Researcher: A lone tryptophan lies among the loops at this site on the 2Fe-2S ferredoxin-type domain of the chimpanzee mitochondrial NADH-ubiquinone oxidoreductase 75 kDa subunit.

The target is: NLIEVFVDGQSVMVEPGTTVLQACEKVGMQIPRFCYHERLSVAGNCRMCLVEIEKAPKVVAACAMPVMKGWNILTNSKK

The starting 69-residue minibinder is: GELSDEEVEELREEYKAVVETAAKILKGKDIEEFDEFFEIFASFLSDSEHKIFRAVWDEEIAKVLKAKG

A model of the two together, with the target as the first chain:
């Protein structure tokens, strides 16, 4: 039941319900986790784990956003 | 362009897993944050997919808000 998502264009197979953070870790990418480290799972106040999803209108908090099939997560975005 | 019953069921299964994860992350947070998550997901969906996702979203979020059964 794996779905295909992309991290900077690199295909990775993950289970449905995987978060952006988890997908990035599967390809060896580390996303800053200040919000996770400093506070319990409060993602709304932390801007250090923001990543861009291709075609998304806004950046997302990597630790708080599950991925959907076909998403291309952009970790080297200038946002 | 209509989705078959099989395609609808496959989409519902995938969306259920996504929404269950989102609901766990958002548990105890403001309802407005749920709406923001929904809009991000919806921006990637066709009109047909949007309706299916909305139905799954409403079902799963209601479960989290109601109680653990």

How do they meet?

Modeller: All structures and binding effects here are inferred by computation, not measured. The binder's first helix lies against target P16, G17, A64, P66 and M68. Its second helix and the following loop cover target M65, W71 and the stretch around P57, while its third helix reaches M68.

Researcher: Does E20->K enhance binding?

Modeller: No, predicted binding is about the same. Neither side chain at this first-helix position keeps hold of the target. Elsewhere, gains such as a salt bridge from binder E36 to target K58 come with lost packing against target I53 and V60. The starting sequence remains the working design.

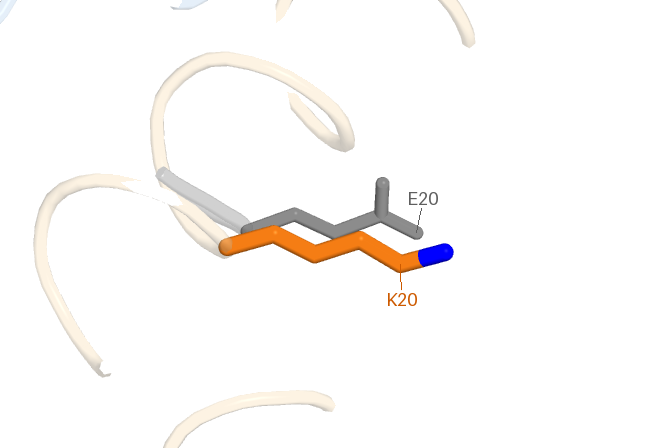
E20->K is shown with the old side chain gray and the new one orange; target residues, otherwise blue, are too distant to appear. The close-ups each come from a single predicted structure, whose polar contacts are dashed; some don't hold up in repeat predictions, and the text doesn't count them.

Researcher: Imagine a mutant differing only by F37->I + F44->M. How would its affinity compare?

Modeller: Predicted affinity is comparable. In the second helix, I37 keeps target M65 but loses A64. In the loop, M44 keeps target I53, A56 and W71 but loses K55. Neither aromatic ring seems essential, though the pair is not adopted.

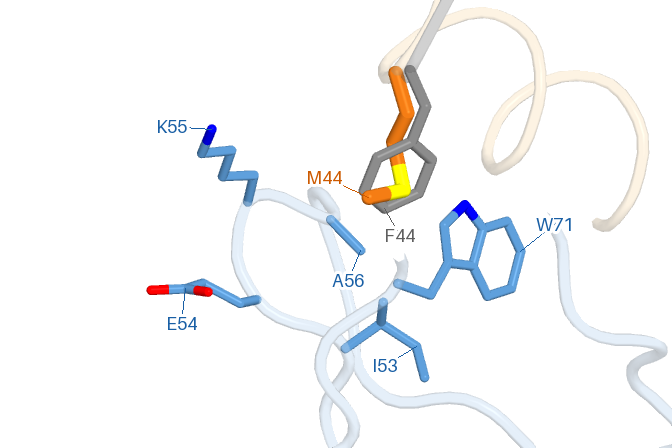
F44->M is shown with target I53, E54, K55, A56 and W71.

Researcher: How would you describe the impact of S43->F?

Modeller: Slightly positive, the predictions suggest. This second-helix serine meets only target P57, whereas phenylalanine also reaches K55 and A56, plausibly burying more nonpolar surface. Binder E36 also gains a salt bridge to target K58. The substitution enters the working design.

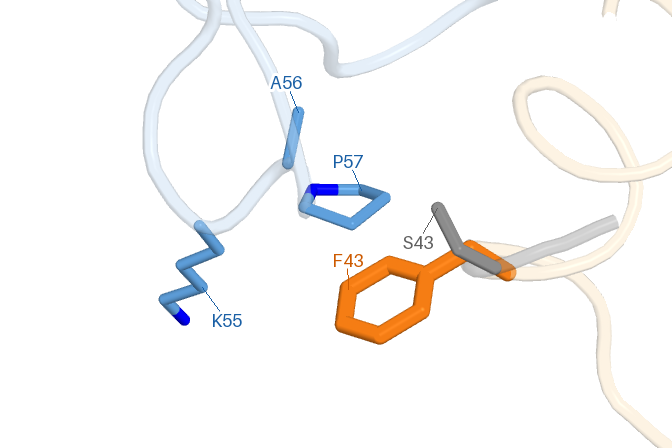
S43->F is shown beside target K55, A56 and P57.

Researcher: How is the thermodynamic favourability of binding affected by V18->T + F37->S?

Modeller: It is essentially unaffected in the model. Threonine, shaped much like valine, preserves the first helix's contact with target P66. Serine loses target A64 and only grazes M65, but binder K29 gains a hydrogen bond to the backbone of target A43, which may compensate. Neither substitution is kept.

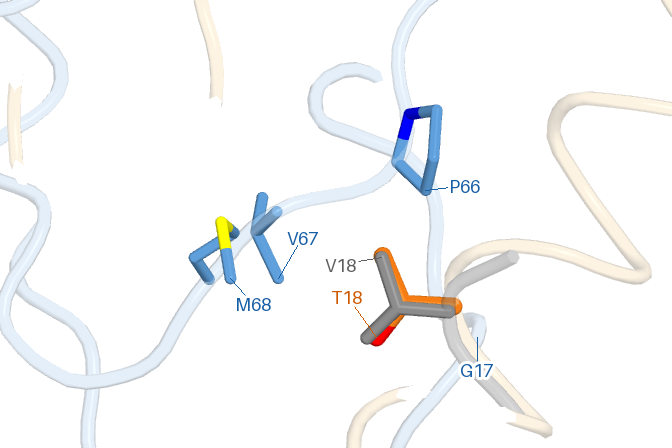
V18->T is shown with target G17, P66, V67 and M68.

Researcher: Does the A17->Y + F53->V mutant bind more tightly?

Modeller: No, predicted binding is far weaker, and the pair is dropped. Beforehand, first-helix A17 rests against target P16, and third-helix F53 against target M68. The mutant cannot be placed reliably, so its contacts are unknown. Tyrosine might crowd a close approach, or valine might leave a gap.

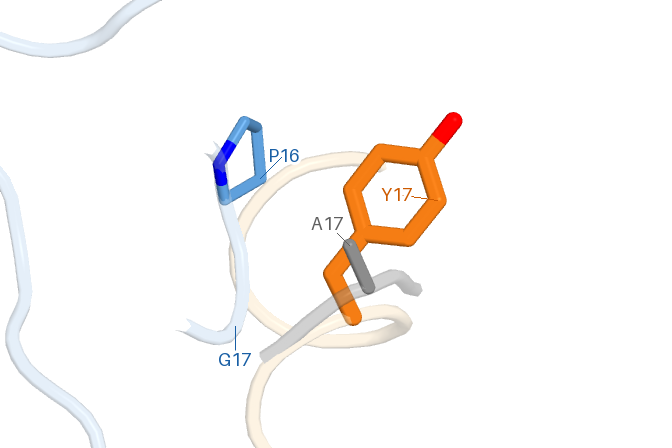
A17->Y is shown near target P16 and G17.

Researcher: Suppose the only changes are E14->F + F41->V. Where would affinity stand?

Modeller: Far lower, by prediction, so the working design stays. First-helix E14 lies against target I3 and P16, while second-helix F41 sits among target M65, P66, M68 and W71. No trustworthy arrangement emerges for the mutant. Valine may be too short for that central patch, but the new ring at binder position 14 could also be responsible.

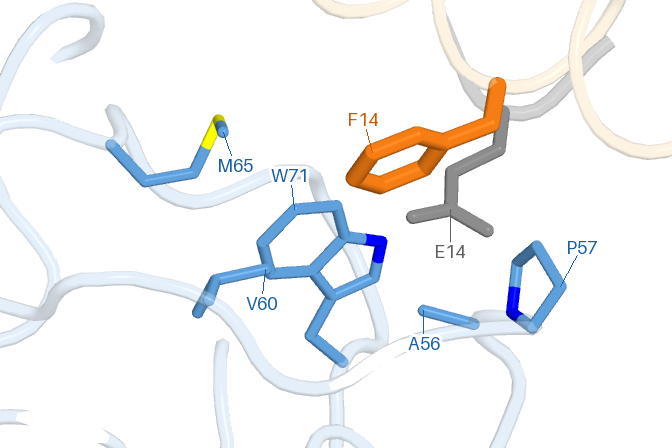
E14->F is shown with the old binder laid onto the new pose, alongside target A56, P57, V60, M65 and W71.

Researcher: What impact does F37->N + F43->S have?

Modeller: Most likely negligible, as modelled. Binder N37 retains target M65 without A64, and S43 retains target P57 without K55 or A56. That suggests any advantage of the ring at position 43 is small. The working design keeps both phenylalanines.

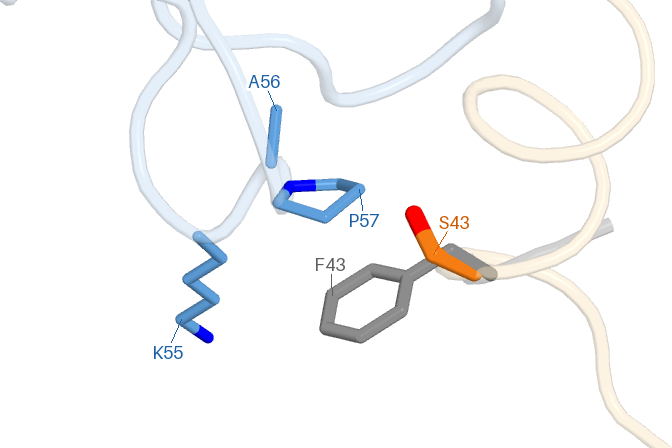
F43->S is shown beside target K55, A56 and P57.

Researcher: What happens to the favourability of binding with F41->L + V56->I?

Modeller: It goes up in the prediction, and both substitutions are carried forward. Binder L41 keeps target M65, P66, M68 and W71, so this patch needs no aromatic partner. Binder V18 gains target M68, while F37 loses target A64 and F43 loses target K55. Third-helix position 56 has no stable target contact either way. Leucine may fit better, or isoleucine may support the fold; their effects cannot be separated.

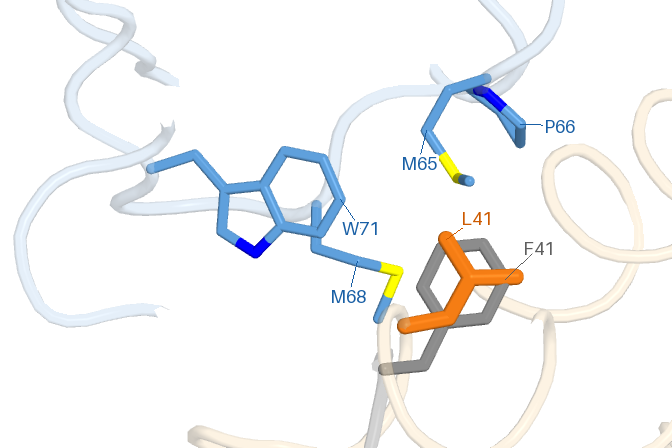
F41->L is shown among target M65, P66, M68 and W71.

Researcher: Does E10->K + V18->T improve binding?

Modeller: No, computed binding is roughly unaltered, and neither is retained. First-helix E10 has no lasting target contact, and lysine merely brushes target N1. Binder T18 holds target P66 but gives up M68, again suggesting that a valine-sized replacement is tolerated.

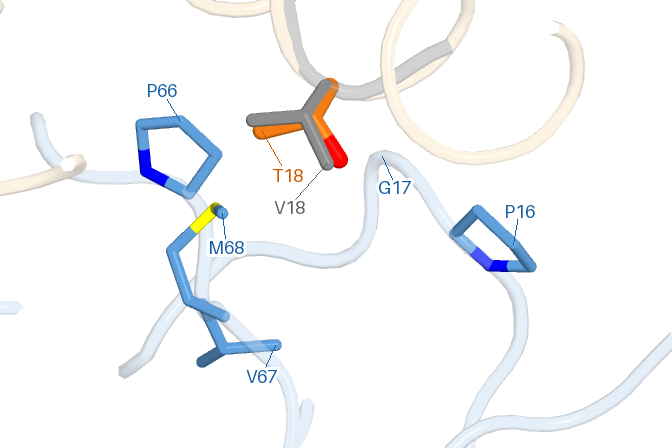
V18->T is shown with target P16, G17, P66, V67 and M68.

Researcher: Picture the working design with V18->Y + I40->W. How would affinity compare?

Modeller: It is expected to be far lower, so the pair is discarded. Binder V18 nestles against target P66 and M68, and second-helix I40 against target M65 and W71. The mutant's placement is too uncertain to read contacts from. Both substitutions add bulk where the surfaces already meet, so crowding by either is plausible.

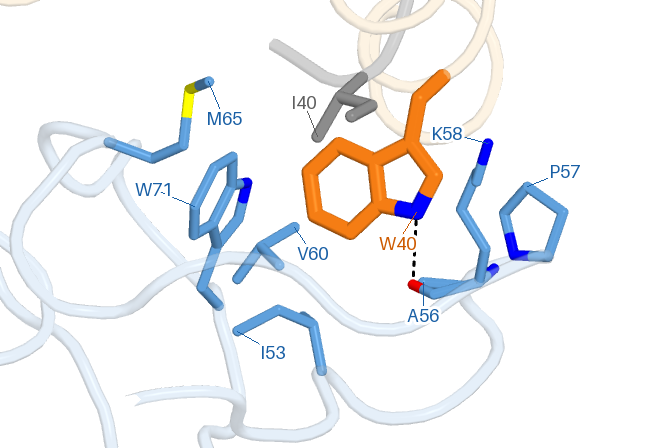
I40->W is shown with target I53, A56, P57, K58, V60, M65 and W71.

Researcher: How would you describe the effect of E6->K?

Modeller: Negligible, according to the model. Neither residue at this first-helix position engages the target steadily, which probably explains why reversing the charge matters so little. The glutamate stays.

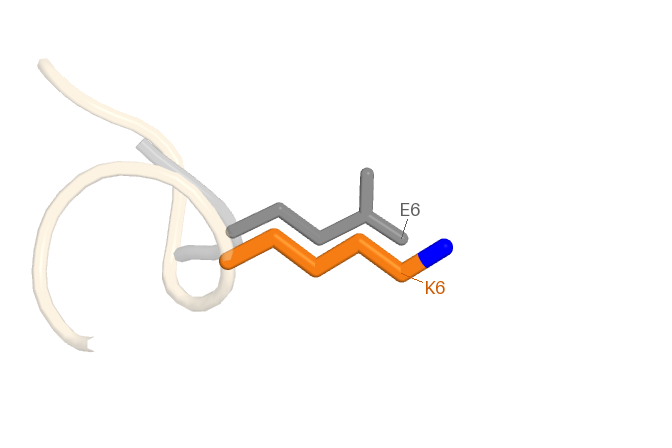
E6->K is shown with no target residue near enough to draw.

Researcher: How does thermodynamic favourability respond to A22->M + F43->Y?

Modeller: It is predicted to go down. First-helix M22 settles against target P66, which alanine hardly reaches, while binder Y43 keeps target P57 but loses A56. Despite some new contacts elsewhere, binder I40 loses target M65 and W71, and binder L41 loses M65 too. That disturbed central packing may be the cost, though either substitution could cause it. Both are left behind.

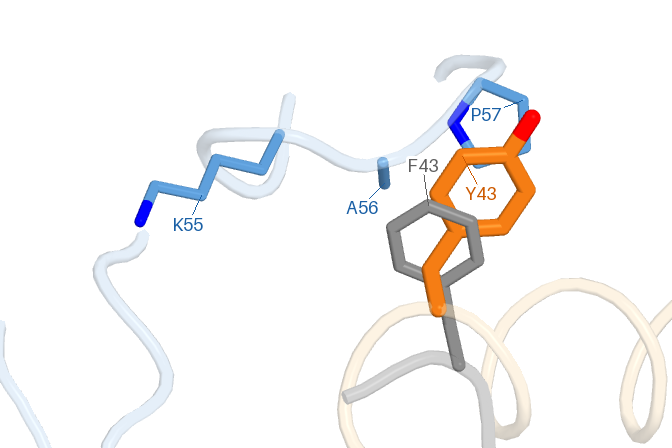
F43->Y is shown beside target K55, A56 and P57.

Researcher: Does E2->P + K63->A enhance binding?

Modeller: Yes, predicted binding improves, and both join the working design. Neither position 2, in the binder's opening loop, nor 63, in its third helix, has a persistent target contact before or after. Binder F37 gains target P66, but the contacts do not really explain the improvement.

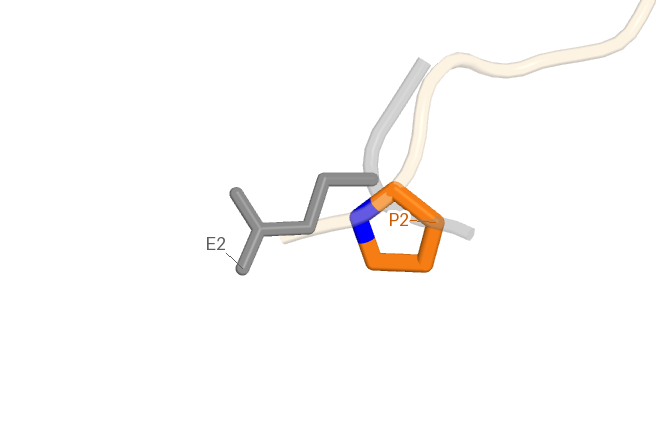
E2->P is shown with no target residue within drawing distance.

Researcher: Imagine adding just E36->W + F44->M. What becomes of affinity?

Modeller: Modelled affinity is roughly unchanged. Second-helix W36 still leans on target K58 but cannot form glutamate's salt bridge. Binder M44 keeps target W71 and exchanges K55 and A56 for G70. New packing, including binder F43 against target I53, may offset the losses. The pair is not taken up.

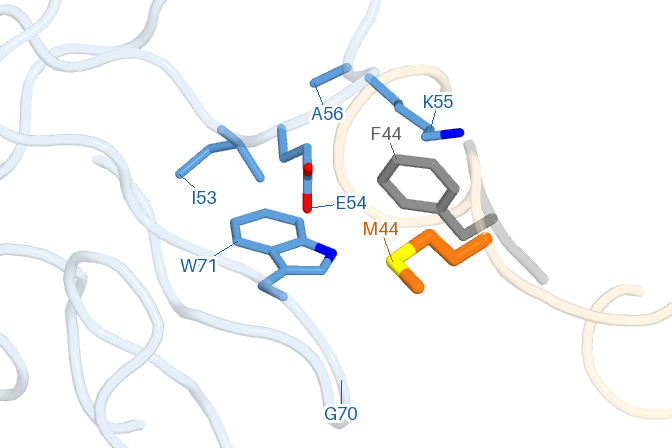
F44->M is shown with target I53, E54, K55, A56, G70 and W71.

Researcher: What is the impact of I25->W?

Modeller: Probably negligible, going by the prediction. First-helix I25 touches target A64, and tryptophan also spreads over target S41, V42, A43 and G44. However, binder E36 loses its salt bridge to target K58 as binder E39 gains one, and binder F37 leaves target P66. Wider coverage brings no evident benefit, so isoleucine stays.

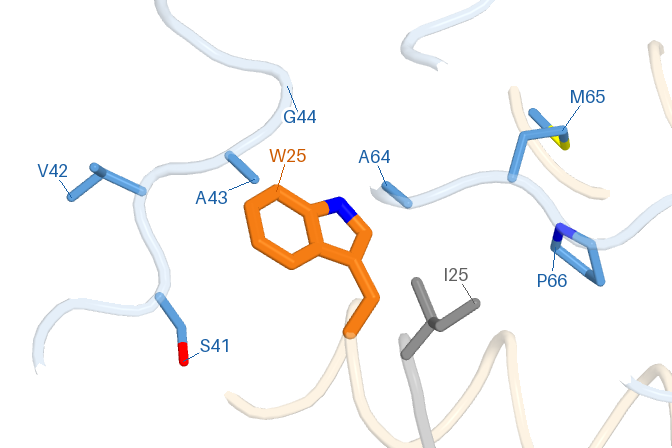
I25->W is shown with target S41, V42, A43, G44, A64, M65 and P66.

Researcher: Which design comes out best overall?

Modeller: The one carrying E2->P + F41->L + S43->F + V56->I + K63->A. It is predicted to bind far better than the start, with moderate confidence in its interface.

Its sequence is: GPLSDEEVEELREEYKAVVETAAKILKGKDIEEFDEFFEILAFFLSDSEHKIFRAIWDEEIAAVLKAKG

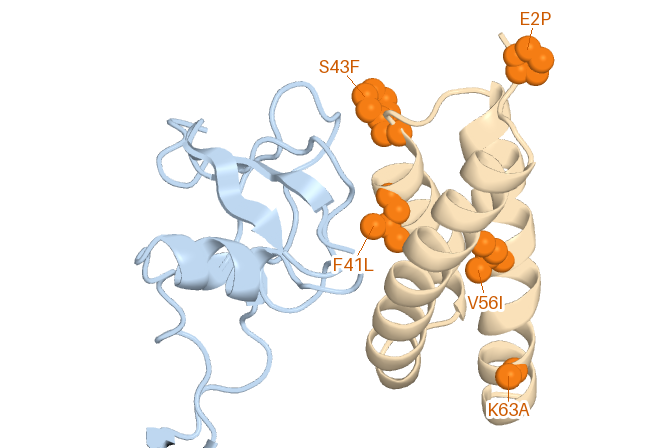
The whole final complex is shown with the target pale blue, the binder pale orange and the side chains that differ from the start as orange spheres.

Researcher: What does this target want from a binder?

Modeller: The predictions favour a well-fitted nonpolar face over target M65, P66, M68 and W71. Medium-sized binder residues V18, I40 and L41 form its centre, with Y15, L45 and F53 also meeting target M68. Small A17 lies against target P16, and binder T21 hydrogen-bonds to the backbone of target G17. At the edge, phenylalanine at binder position 43 is slightly favoured beside target A56 and P57. The other gains come in pairs and include positions outside the interface.

In the combinations tried, the binder tolerates threonine at 18, smaller or polar residues at 37, methionine at 44 and loss of the salt bridge at 36. The predictions argue against enlarging 18 and 40 together, against combining a new aromatic residue on the first helix with valine at 41 or 53, and against changes that pull the second helix off target M65 and W71.